Substitutions in an antibody Fv against a Bacillaceae endospore appendage protein

An aspartate in a loop of the target formed salt bridges with two light-chain arginines at once in the starting model. Beside it lay a loop threonine and a strand surface rich in aliphatic side chains. The target was the endospore appendages core domain-containing protein from Bacillaceae. Every structure and effect on binding described here came from computation rather than experiment. Residues are numbered sequentially along each chain, not by an antibody scheme.

Target sequence: MSSCNCSTTTLSCCPEKIFVQDQVCTPWQAVGDATAVTIPLFQNNINQNIIGTGFVKYEVGSATLPIQIVFLNSAGGTINTETVTLGSSLAFTIRRFDVIQAIIPIGADILFQGEFCITTRYSV

Starting design: VH: QVQLVQSGAEVKKPGASVKVSCKASGYIFALFSIHWVRQAPGQGLEWMGWIQPIFGETNYAQKVQGRVTMTADTSTSTAYMDLRSLRSDDTAVYYCARQNYDGGLDVWGQGTTVTVSS VL: DIVMTQTPLSLSVTPGQPASISCKSSQSVVSLYGKTRLYWYLQKPGQPPQLLIYEASNRDSGVPDRFSGSGSGTDFTLKISRVEAEDVGIYYCMQRLTAPFTFGQGTKVEIK

This is the structural model for those sequences.
Amino acid sequence: MSSCNCSTTTLSCCPEKIFVQDQVCTPWQAVGDATAVTIPLFQNNINQNIIGTGFVKYEVGSATLPIQIVFLNSAGGTINTETVTLGSSLAFTIRRFDVIQAIIPIGADILFQGEFCITTRYSV
Amino acid sequence: QVQLVQSGAEVKKPGASVKVSCKASGYIFALFSIHWVRQAPGQGLEWMGWIQPIFGETNYAQKVQGRVTMTADTSTSTAYMDLRSLRSDDTAVYYCARQNYDGGLDVWGQGTTVTVSS
Amino acid sequence: DIVMTQTPLSLSVTPGQPASISCKSSQSVVSLYGKTRLYWYLQKPGQPPQLLIYEASNRDSGVPDRFSGSGSGTDFTLKISRVEAEDVGIYYCMQRLTAPFTFGQGTKVEIK
Repeated sequence: MSSCNCSTTTLSCCPEKIFVQDQVCTPWQAVGDATAVTIPLFQNNINQNIIGTGFVKYEVGSATLPIQIVFLNSAGGTINTETVTLGSSLAFTIRRFDVIQAIIPIGADILFQGEFCITTRYSV
Repeated sequence: QVQLVQSGAEVKKPGASVKVSCKASGYIFALFSIHWVRQAPGQGLEWMGWIQPIFGETNYAQKVQGRVTMTADTSTSTAYMDLRSLRSDDTAVYYCARQNYDGGLDVWGQGTTVTVSS
Repeated sequence: DIVMTQTPLSLSVTPGQPASISCKSSQSVVSLYGKTRLYWYLQKPGQPPQLLIYEASNRDSGVPDRFSGSGSGTDFTLKISRVEAEDVGIYYCMQRLTAPFTFGQGTKVEIK
């Protein structure tokens, strides 16, 4: 249905599909302990499906202790998991997710650091 | 409502094995480590080990190393503790507990009584 | 292994009076970055343990403010400002800095 109703003085012919695009970048860090440590990176707080494009960098830690990045939906289902080694990054595009978390391996008193960025897109 | 519900009481003979289940509900099971803690009759608490459900990473107390296997099934949100070569001093109530983000064991199962008698 | 020593092992308290439980560790339970891996649990009669205090001094959600934790390094104290009937049970401190994670012997708190 082409619902354009144009006037000679105002061009509001077609409903615009409005997309919101938000970018968030934040450092992440954790101190390892004698259990695996979970760091929240992203939570979808809107009641819509989103598309996310971004990266996780792992910049400080141990070459023998990779981190895990877990993508989940709100029902707790695992959509994807990825491993990131020290000095590397994960770039991703993912749909229909609600949670991104990092899992830091056992490494008592080892500092783990990096950066997380995501650009989300959704329509309103 | 976050809760952990464990399997029922077991009576075993020395040398047998026991597998205790711990079913989680009300939270995303995959994200949190599960600890196993036991309590012998009239005694204090003894930590046995933990498991991270996503990757199966475990750490066991030395006292039970080699006799215990901890597993998790994320599709059923259930953790398991399998203790083999049972001895009479393994008689205890076995608890599962979730480790929260702040590092505390904030949710505990109701306990599973395991009795080992000849 | 880090040994956790509680005193007293038993405590009988008149309702409405304060109580204090000491927990001493054989080694520091503080990480290099200042995280104190010391936790307090209450096991009421016939129940599993429940978390009271995390990281030495922080109350878990829903824990009444009459409970407070303090201490540093190796010496820790749980205080109950006014003991109530529902506070009866066995109190345990726990360290989670180094595996194996260890509990104190427990302190039984009773009402006179």

If tested, heavy-chain Ile28 to Tyr would be expected to come out far ahead of the starting design. In CDR-H1, isoleucine had touched only target Gly76. Tyrosine also reached target Leu72 and Val99 and hydrogen-bonded to Asp98, while heavy-chain Tyr101 gained packing against target Gln101. A long ring with a hydroxyl tip apparently suited this hydrophobic patch and its acidic edge. The variant became the running best.

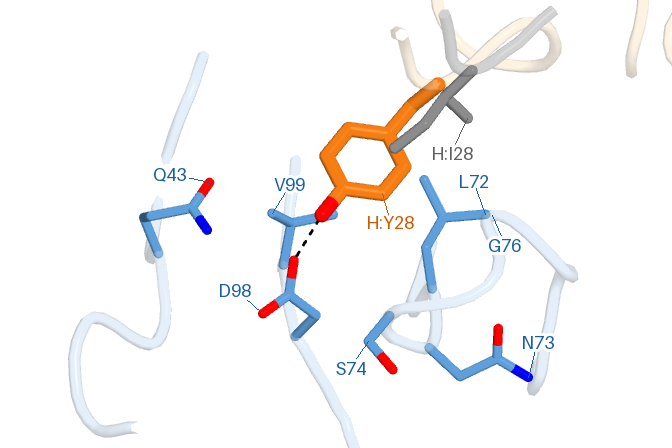
Heavy-chain Ile28 to Tyr near target Leu72, Gly76, Asp98 and Val99, with the old side chain gray, the new one orange and target residues blue. Here and below, any dashes link polar atoms that lie close in one sampled model; the discussion ignores those that don't recur across predictions.

Heavy-chain Gln52 to Ile together with heavy-chain Gln99 to Tyr was predicted to be strongly unfavorable. Gln52 in CDR-H2 had rested against target Ala36, and Gln99 in CDR-H3 had hydrogen-bonded to target Thr35. The variant could not be placed reliably on the target, and this comparison did not separate the two substitutions.

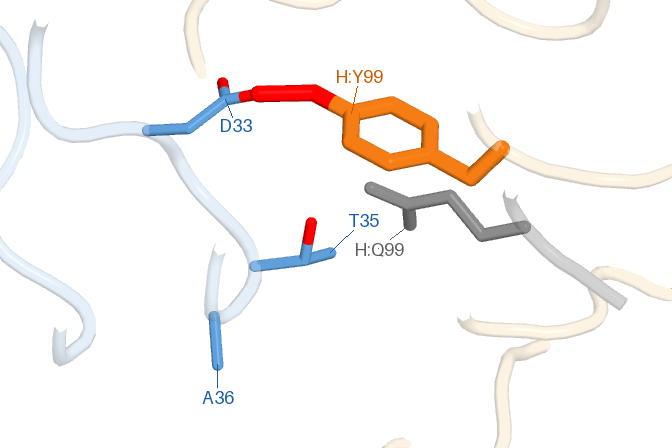
Heavy-chain Gln99 to Tyr near target Asp33, Thr35 and Ala36.

Following light-chain Tyr33 to Val, the modelled complex showed impaired binding. Valine in CDR-L1 kept contact with target Val31 and Ile110 but lost Asp109 and Leu111, probably through shorter reach. Light-chain Ser31 gained a hydrogen bond to target Asp109 and light-chain Lys35 met target Val31, evidently without making up the loss.

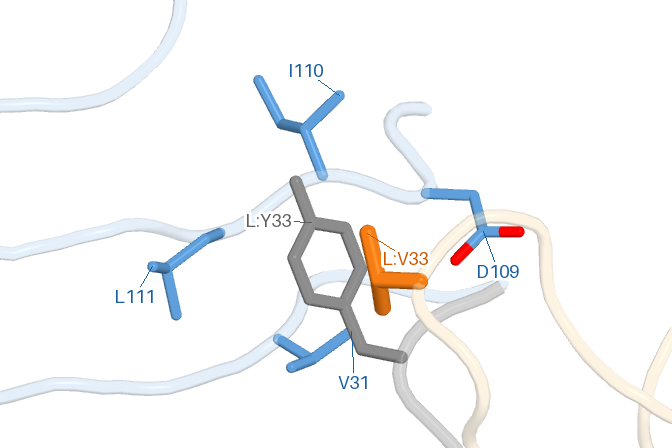
Light-chain Tyr33 to Val near target Val31, Asp109, Ile110 and Leu111.

Predicted affinity following light-chain Arg96 to Glu decreased sharply relative to the running best. This CDR-L3 arginine had formed a salt bridge with target Asp33 and a hydrogen bond to target Thr35. No dependable binding arrangement emerged with glutamate, plausibly because it put one negative charge against another.

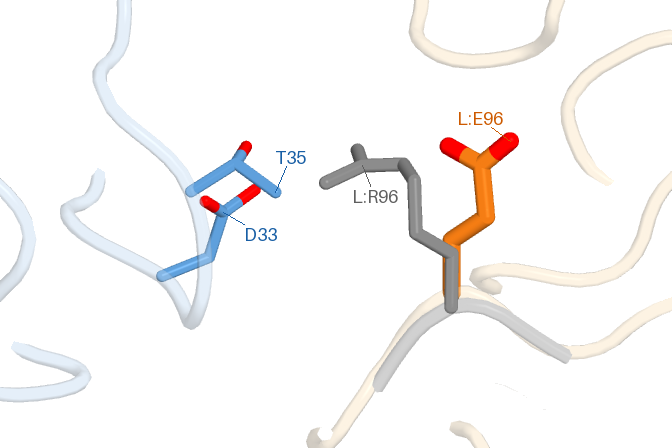
Light-chain Arg96 to Glu, laid onto the earlier design's pose, near target Asp33 and Thr35.

In the variant combining heavy-chain Phe32 to Trp with light-chain Arg37 to Lys, computed recognition of the target was poorer. Tryptophan in CDR-H1 pressed against target Thr38, which phenylalanine had only grazed, and lysine in CDR-L1 kept the salt bridge to target Asp33. However, heavy-chain Tyr101 lost its packing against target Thr38 and its hydrogen bond to target Gln101, and heavy-chain Trp50 lost its bond to the backbone of target Ala34. The larger ring may have crowded its neighbors, although neither substitution was examined alone.

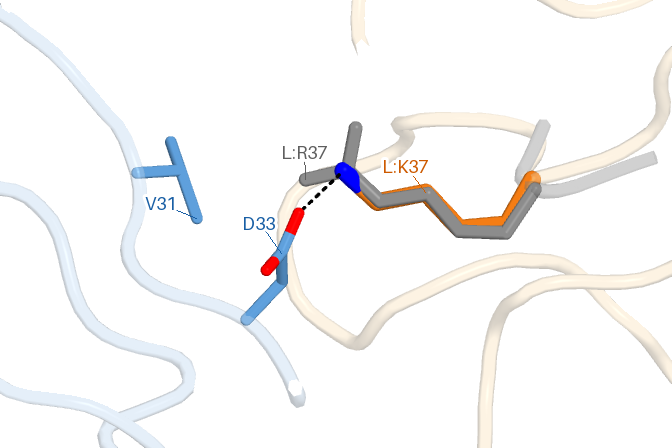
Light-chain Arg37 to Lys near target Val31 and Asp33.

Heavy-chain Tyr28 to Val would be expected to fall behind the running best if tested. Valine retained target Gly76 but gave up Leu72, Val99 and the hydrogen bond to Asp98, and heavy-chain Tyr101 no longer packed against target Gln101. Like isoleucine, valine seemed too short to span the patch.

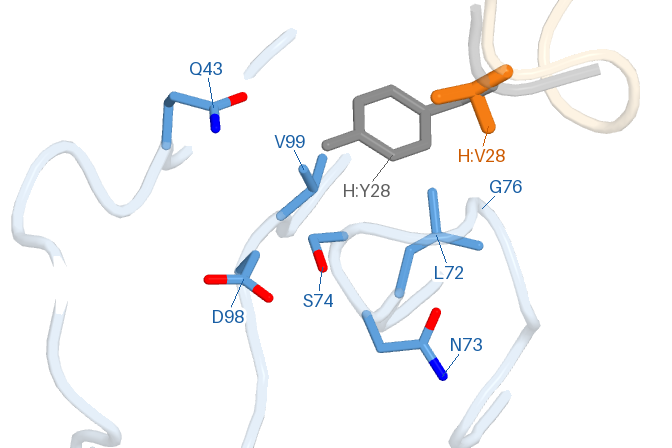
Heavy-chain Tyr28 to Val near target Leu72, Gly76, Asp98 and Val99.

Heavy-chain Tyr101 to Trp was computed to be highly unfavorable. The CDR-H3 tyrosine had lain against target Thr38, Pro40 and Gln101, hydrogen-bonding to the last. The variant's position on the target was uncertain, suggesting that a bulkier ring without the hydroxyl fitted poorly.

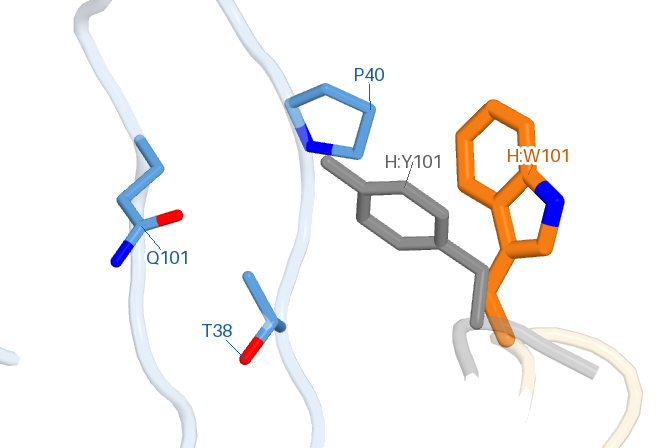
Heavy-chain Tyr101 to Trp near target Thr38, Pro40 and Gln101.

Following heavy-chain Ile54 to Leu together with light-chain Arg37 to Lys, the complex showed improved predicted binding. Leucine in CDR-H2 kept contact with target Val70 and added Thr81. Lysine preserved the salt bridge to target Asp33 but packed less against it, and heavy-chain Trp50 lost its hydrogen bond to target Ala34. Leucine's shape may have suited the strand surface better, but the gain could be assigned only to the pair. Both substitutions entered the running best.

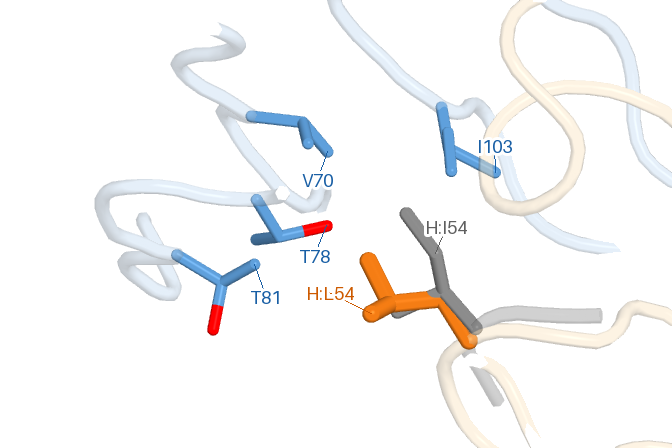
Heavy-chain Ile54 to Leu near target Val70, Thr81 and Ile103.

In the heavy-chain Leu31 to Val variant, predicted recognition was essentially intact. This CDR-H1 residue kept its backbone hydrogen bond to target Thr38 and its packing with Thr38, Val70 and Leu72, exchanging target Gln101 for Ile103. Heavy-chain Phe32 gained contact with target Thr38, and heavy-chain Trp50 recovered its bond to target Ala34. Either aliphatic side chain appeared adequate, and the running best kept leucine.

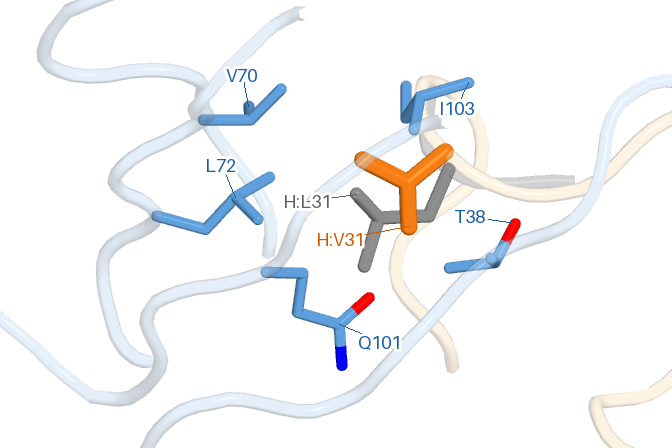
Heavy-chain Leu31 to Val near target Thr38, Val70, Leu72, Gln101 and Ile103.

In a test, heavy-chain Tyr101 to Ser would be expected to finish far behind the running best. Tyrosine had engaged target Thr38, Pro40 and Gln101, whereas serine made no consistent contact. A hydroxyl was apparently of little use without the ring to position it and supply packing.

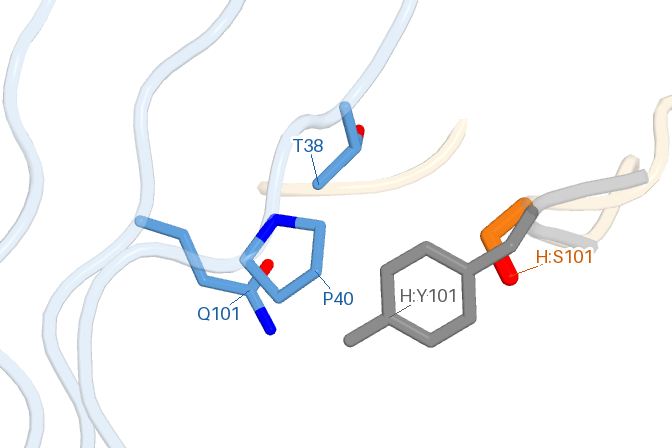
Heavy-chain Tyr101 to Ser near target Thr38, Pro40 and Gln101.

Heavy-chain Gln99 to Tyr alone was predicted to be very unfavorable. Glutamine had both packed against and hydrogen-bonded to target Thr35, and tyrosine yielded no trustworthy model of the complex, perhaps for lack of room beside the target loop. This substitution could thus have accounted for the earlier paired result, leaving the effect of heavy-chain Gln52 to Ile unknown.

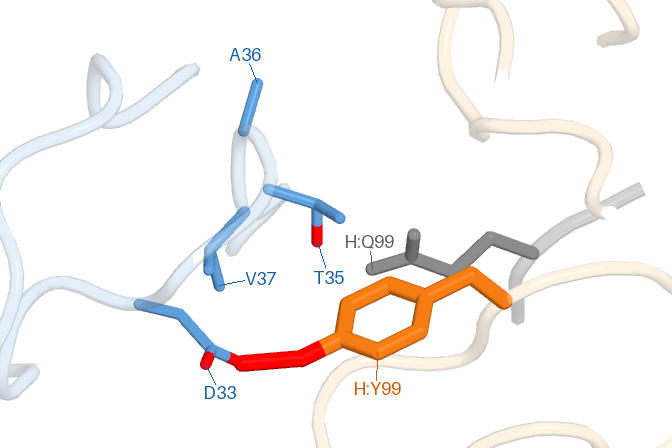
Heavy-chain Gln99 to Tyr near target Asp33, Thr35, Ala36 and Val37.

Following the reversion of heavy-chain Tyr28 to Ile, modelled binding was impaired. Isoleucine touched target Leu72 and Gly76 but lost Val99 and the hydrogen bond to Asp98. Heavy-chain Trp50 regained its bond to target Ala34, which seemed to matter less than the reach of tyrosine.

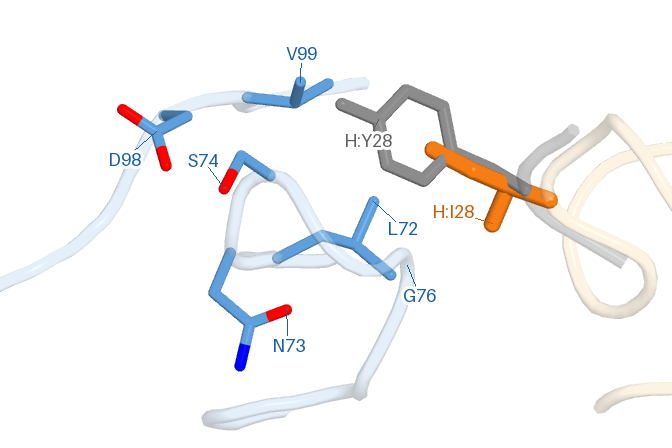
Heavy-chain Tyr28 to Ile near target Leu72, Gly76, Asp98 and Val99.

Computed affinity following light-chain Ser31 to Phe decreased against the running best. Serine in CDR-L1 had scarcely reached target Asp109. Phenylalanine lay against target Asp33 and Asp109, and light-chain Lys37 gained packing with target Asp33. The added contacts did not explain the decline, though covering two carboxylates with a nonpolar ring may have cost them hydration.

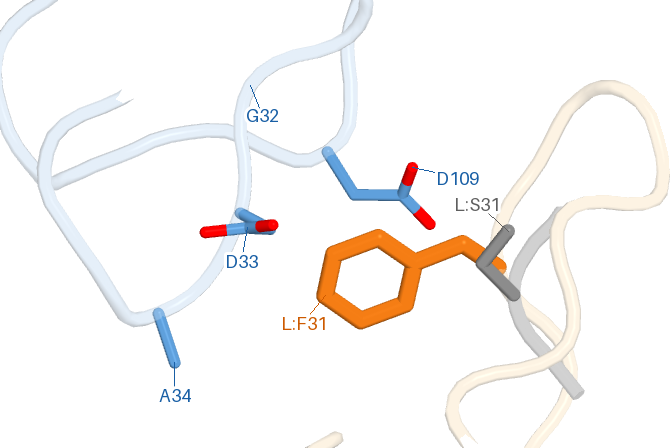
Light-chain Ser31 to Phe near target Asp33 and Asp109.

In the heavy-chain Phe55 to Thr variant, predicted recognition was better. Phenylalanine in CDR-H2 had leaned on target Gln68 and Ile103, which threonine only brushed. Heavy-chain Glu57, however, gained contact with target Pro105 and a hydrogen bond to the backbone of target Ile106. The smaller side chain may have let the two loops settle together. This variant became the running best.

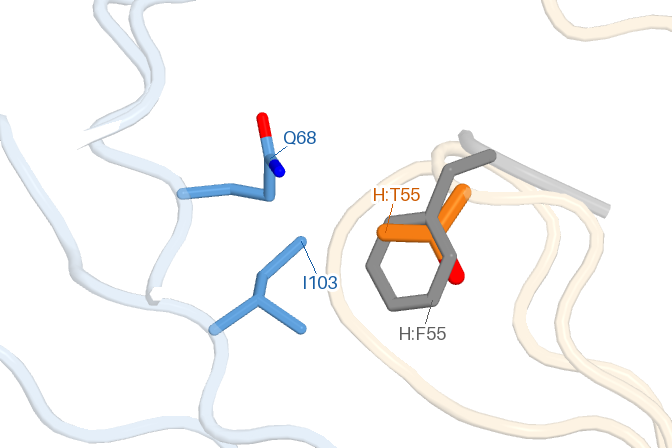
Heavy-chain Phe55 to Thr near target Gln68 and Ile103.

If tested, light-chain Arg96 to Leu would be expected to trail the running best by a wide margin. Leucine lost the salt bridge to target Asp33 and the hydrogen bond to Thr35, with no lasting contact in their place. Taken with the glutamate result, this suggested that arginine's own polar bonds mattered, beyond the avoidance of repulsion.

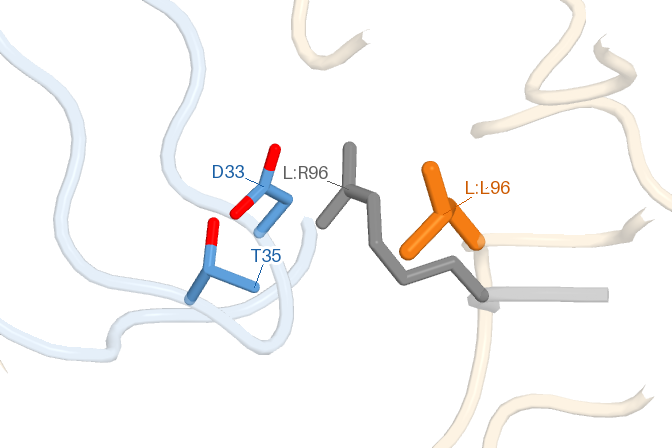
Light-chain Arg96 to Leu near target Asp33 and Thr35.

Heavy-chain Leu54 to Asp was modelled as strongly unfavorable. In the running best, leucine had covered target Val70 and Ile103. Aspartate gave no well-defined complex, probably because a carboxylate is costly to bury against hydrophobic side chains.

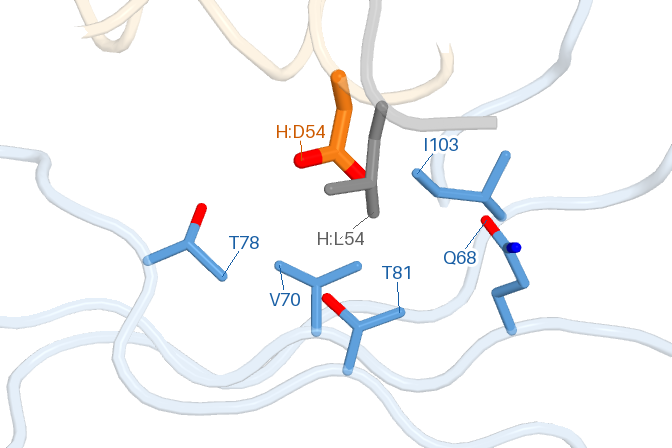
Heavy-chain Leu54 to Asp near target Val70, Thr81 and Ile103.

Following heavy-chain Thr55 to Gln, the complex showed weaker predicted binding. Glutamine made fuller contact with target Gln68, but heavy-chain Glu57 lost its contact with target Pro105 and its hydrogen bond to target Ile106. As with phenylalanine, a longer side chain appeared to gain contact at its neighbor's expense.

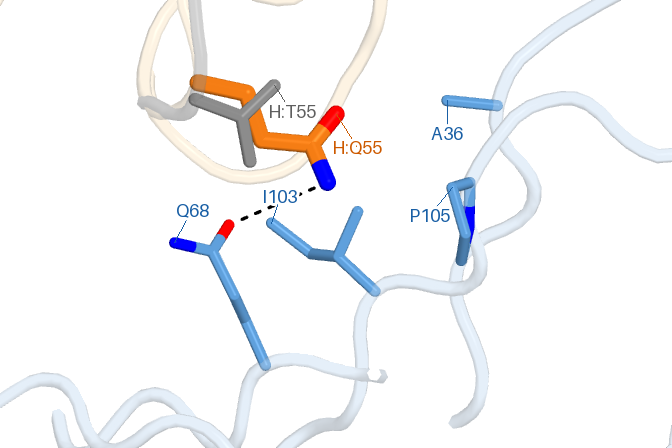
Heavy-chain Thr55 to Gln near target Gln68, Ile103 and Pro105.

The best design overall carried heavy-chain Ile28 to Tyr, Ile54 to Leu and Phe55 to Thr, with light-chain Arg37 to Lys. Its interface was modelled with confidence, and it was predicted to bind far better than the starting design.

Final design: VH: QVQLVQSGAEVKKPGASVKVSCKASGYYFALFSIHWVRQAPGQGLEWMGWIQPLTGETNYAQKVQGRVTMTADTSTSTAYMDLRSLRSDDTAVYYCARQNYDGGLDVWGQGTTVTVSS VL: DIVMTQTPLSLSVTPGQPASISCKSSQSVVSLYGKTKLYWYLQKPGQPPQLLIYEASNRDSGVPDRFSGSGSGTDFTLKISRVEAEDVGIYYCMQRLTAPFTFGQGTKVEIK

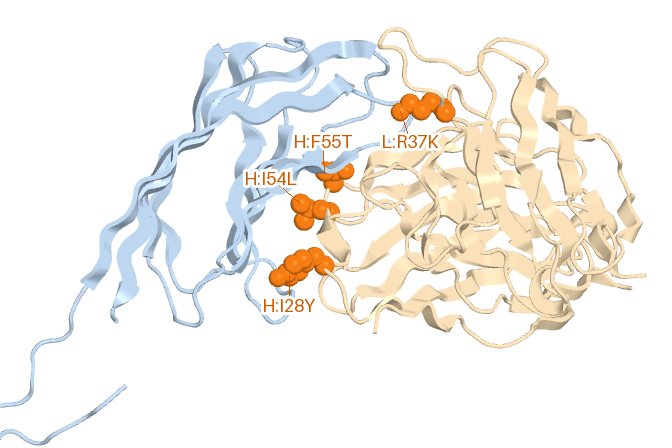
The whole final complex, with the target pale blue, the binder pale orange and side chains that differ from the start as orange spheres.

The predictions favored polar partners for the target's Asp33 and Thr35 loop: arginine at light-chain 96, a positive side chain at light-chain 37 and glutamine at heavy-chain 99. They favored tyrosine at heavy-chain 28 and 101, where it combined packing with a hydrogen bond, and at light-chain 33, against target Val31 and Asp109. Over the strand surface around target Val70, Leu72 and Ile103, they favored aliphatic residues at heavy-chain 31 and 54, with a small threonine at heavy-chain 55 that apparently let heavy-chain Glu57 bond to the target backbone. They disfavored acidic residues at light-chain 96 or heavy-chain 54, loss of charge at light-chain 96, shortening any of the three tyrosines, and extra bulk at light-chain 31 or heavy-chain 55, 99 and 101.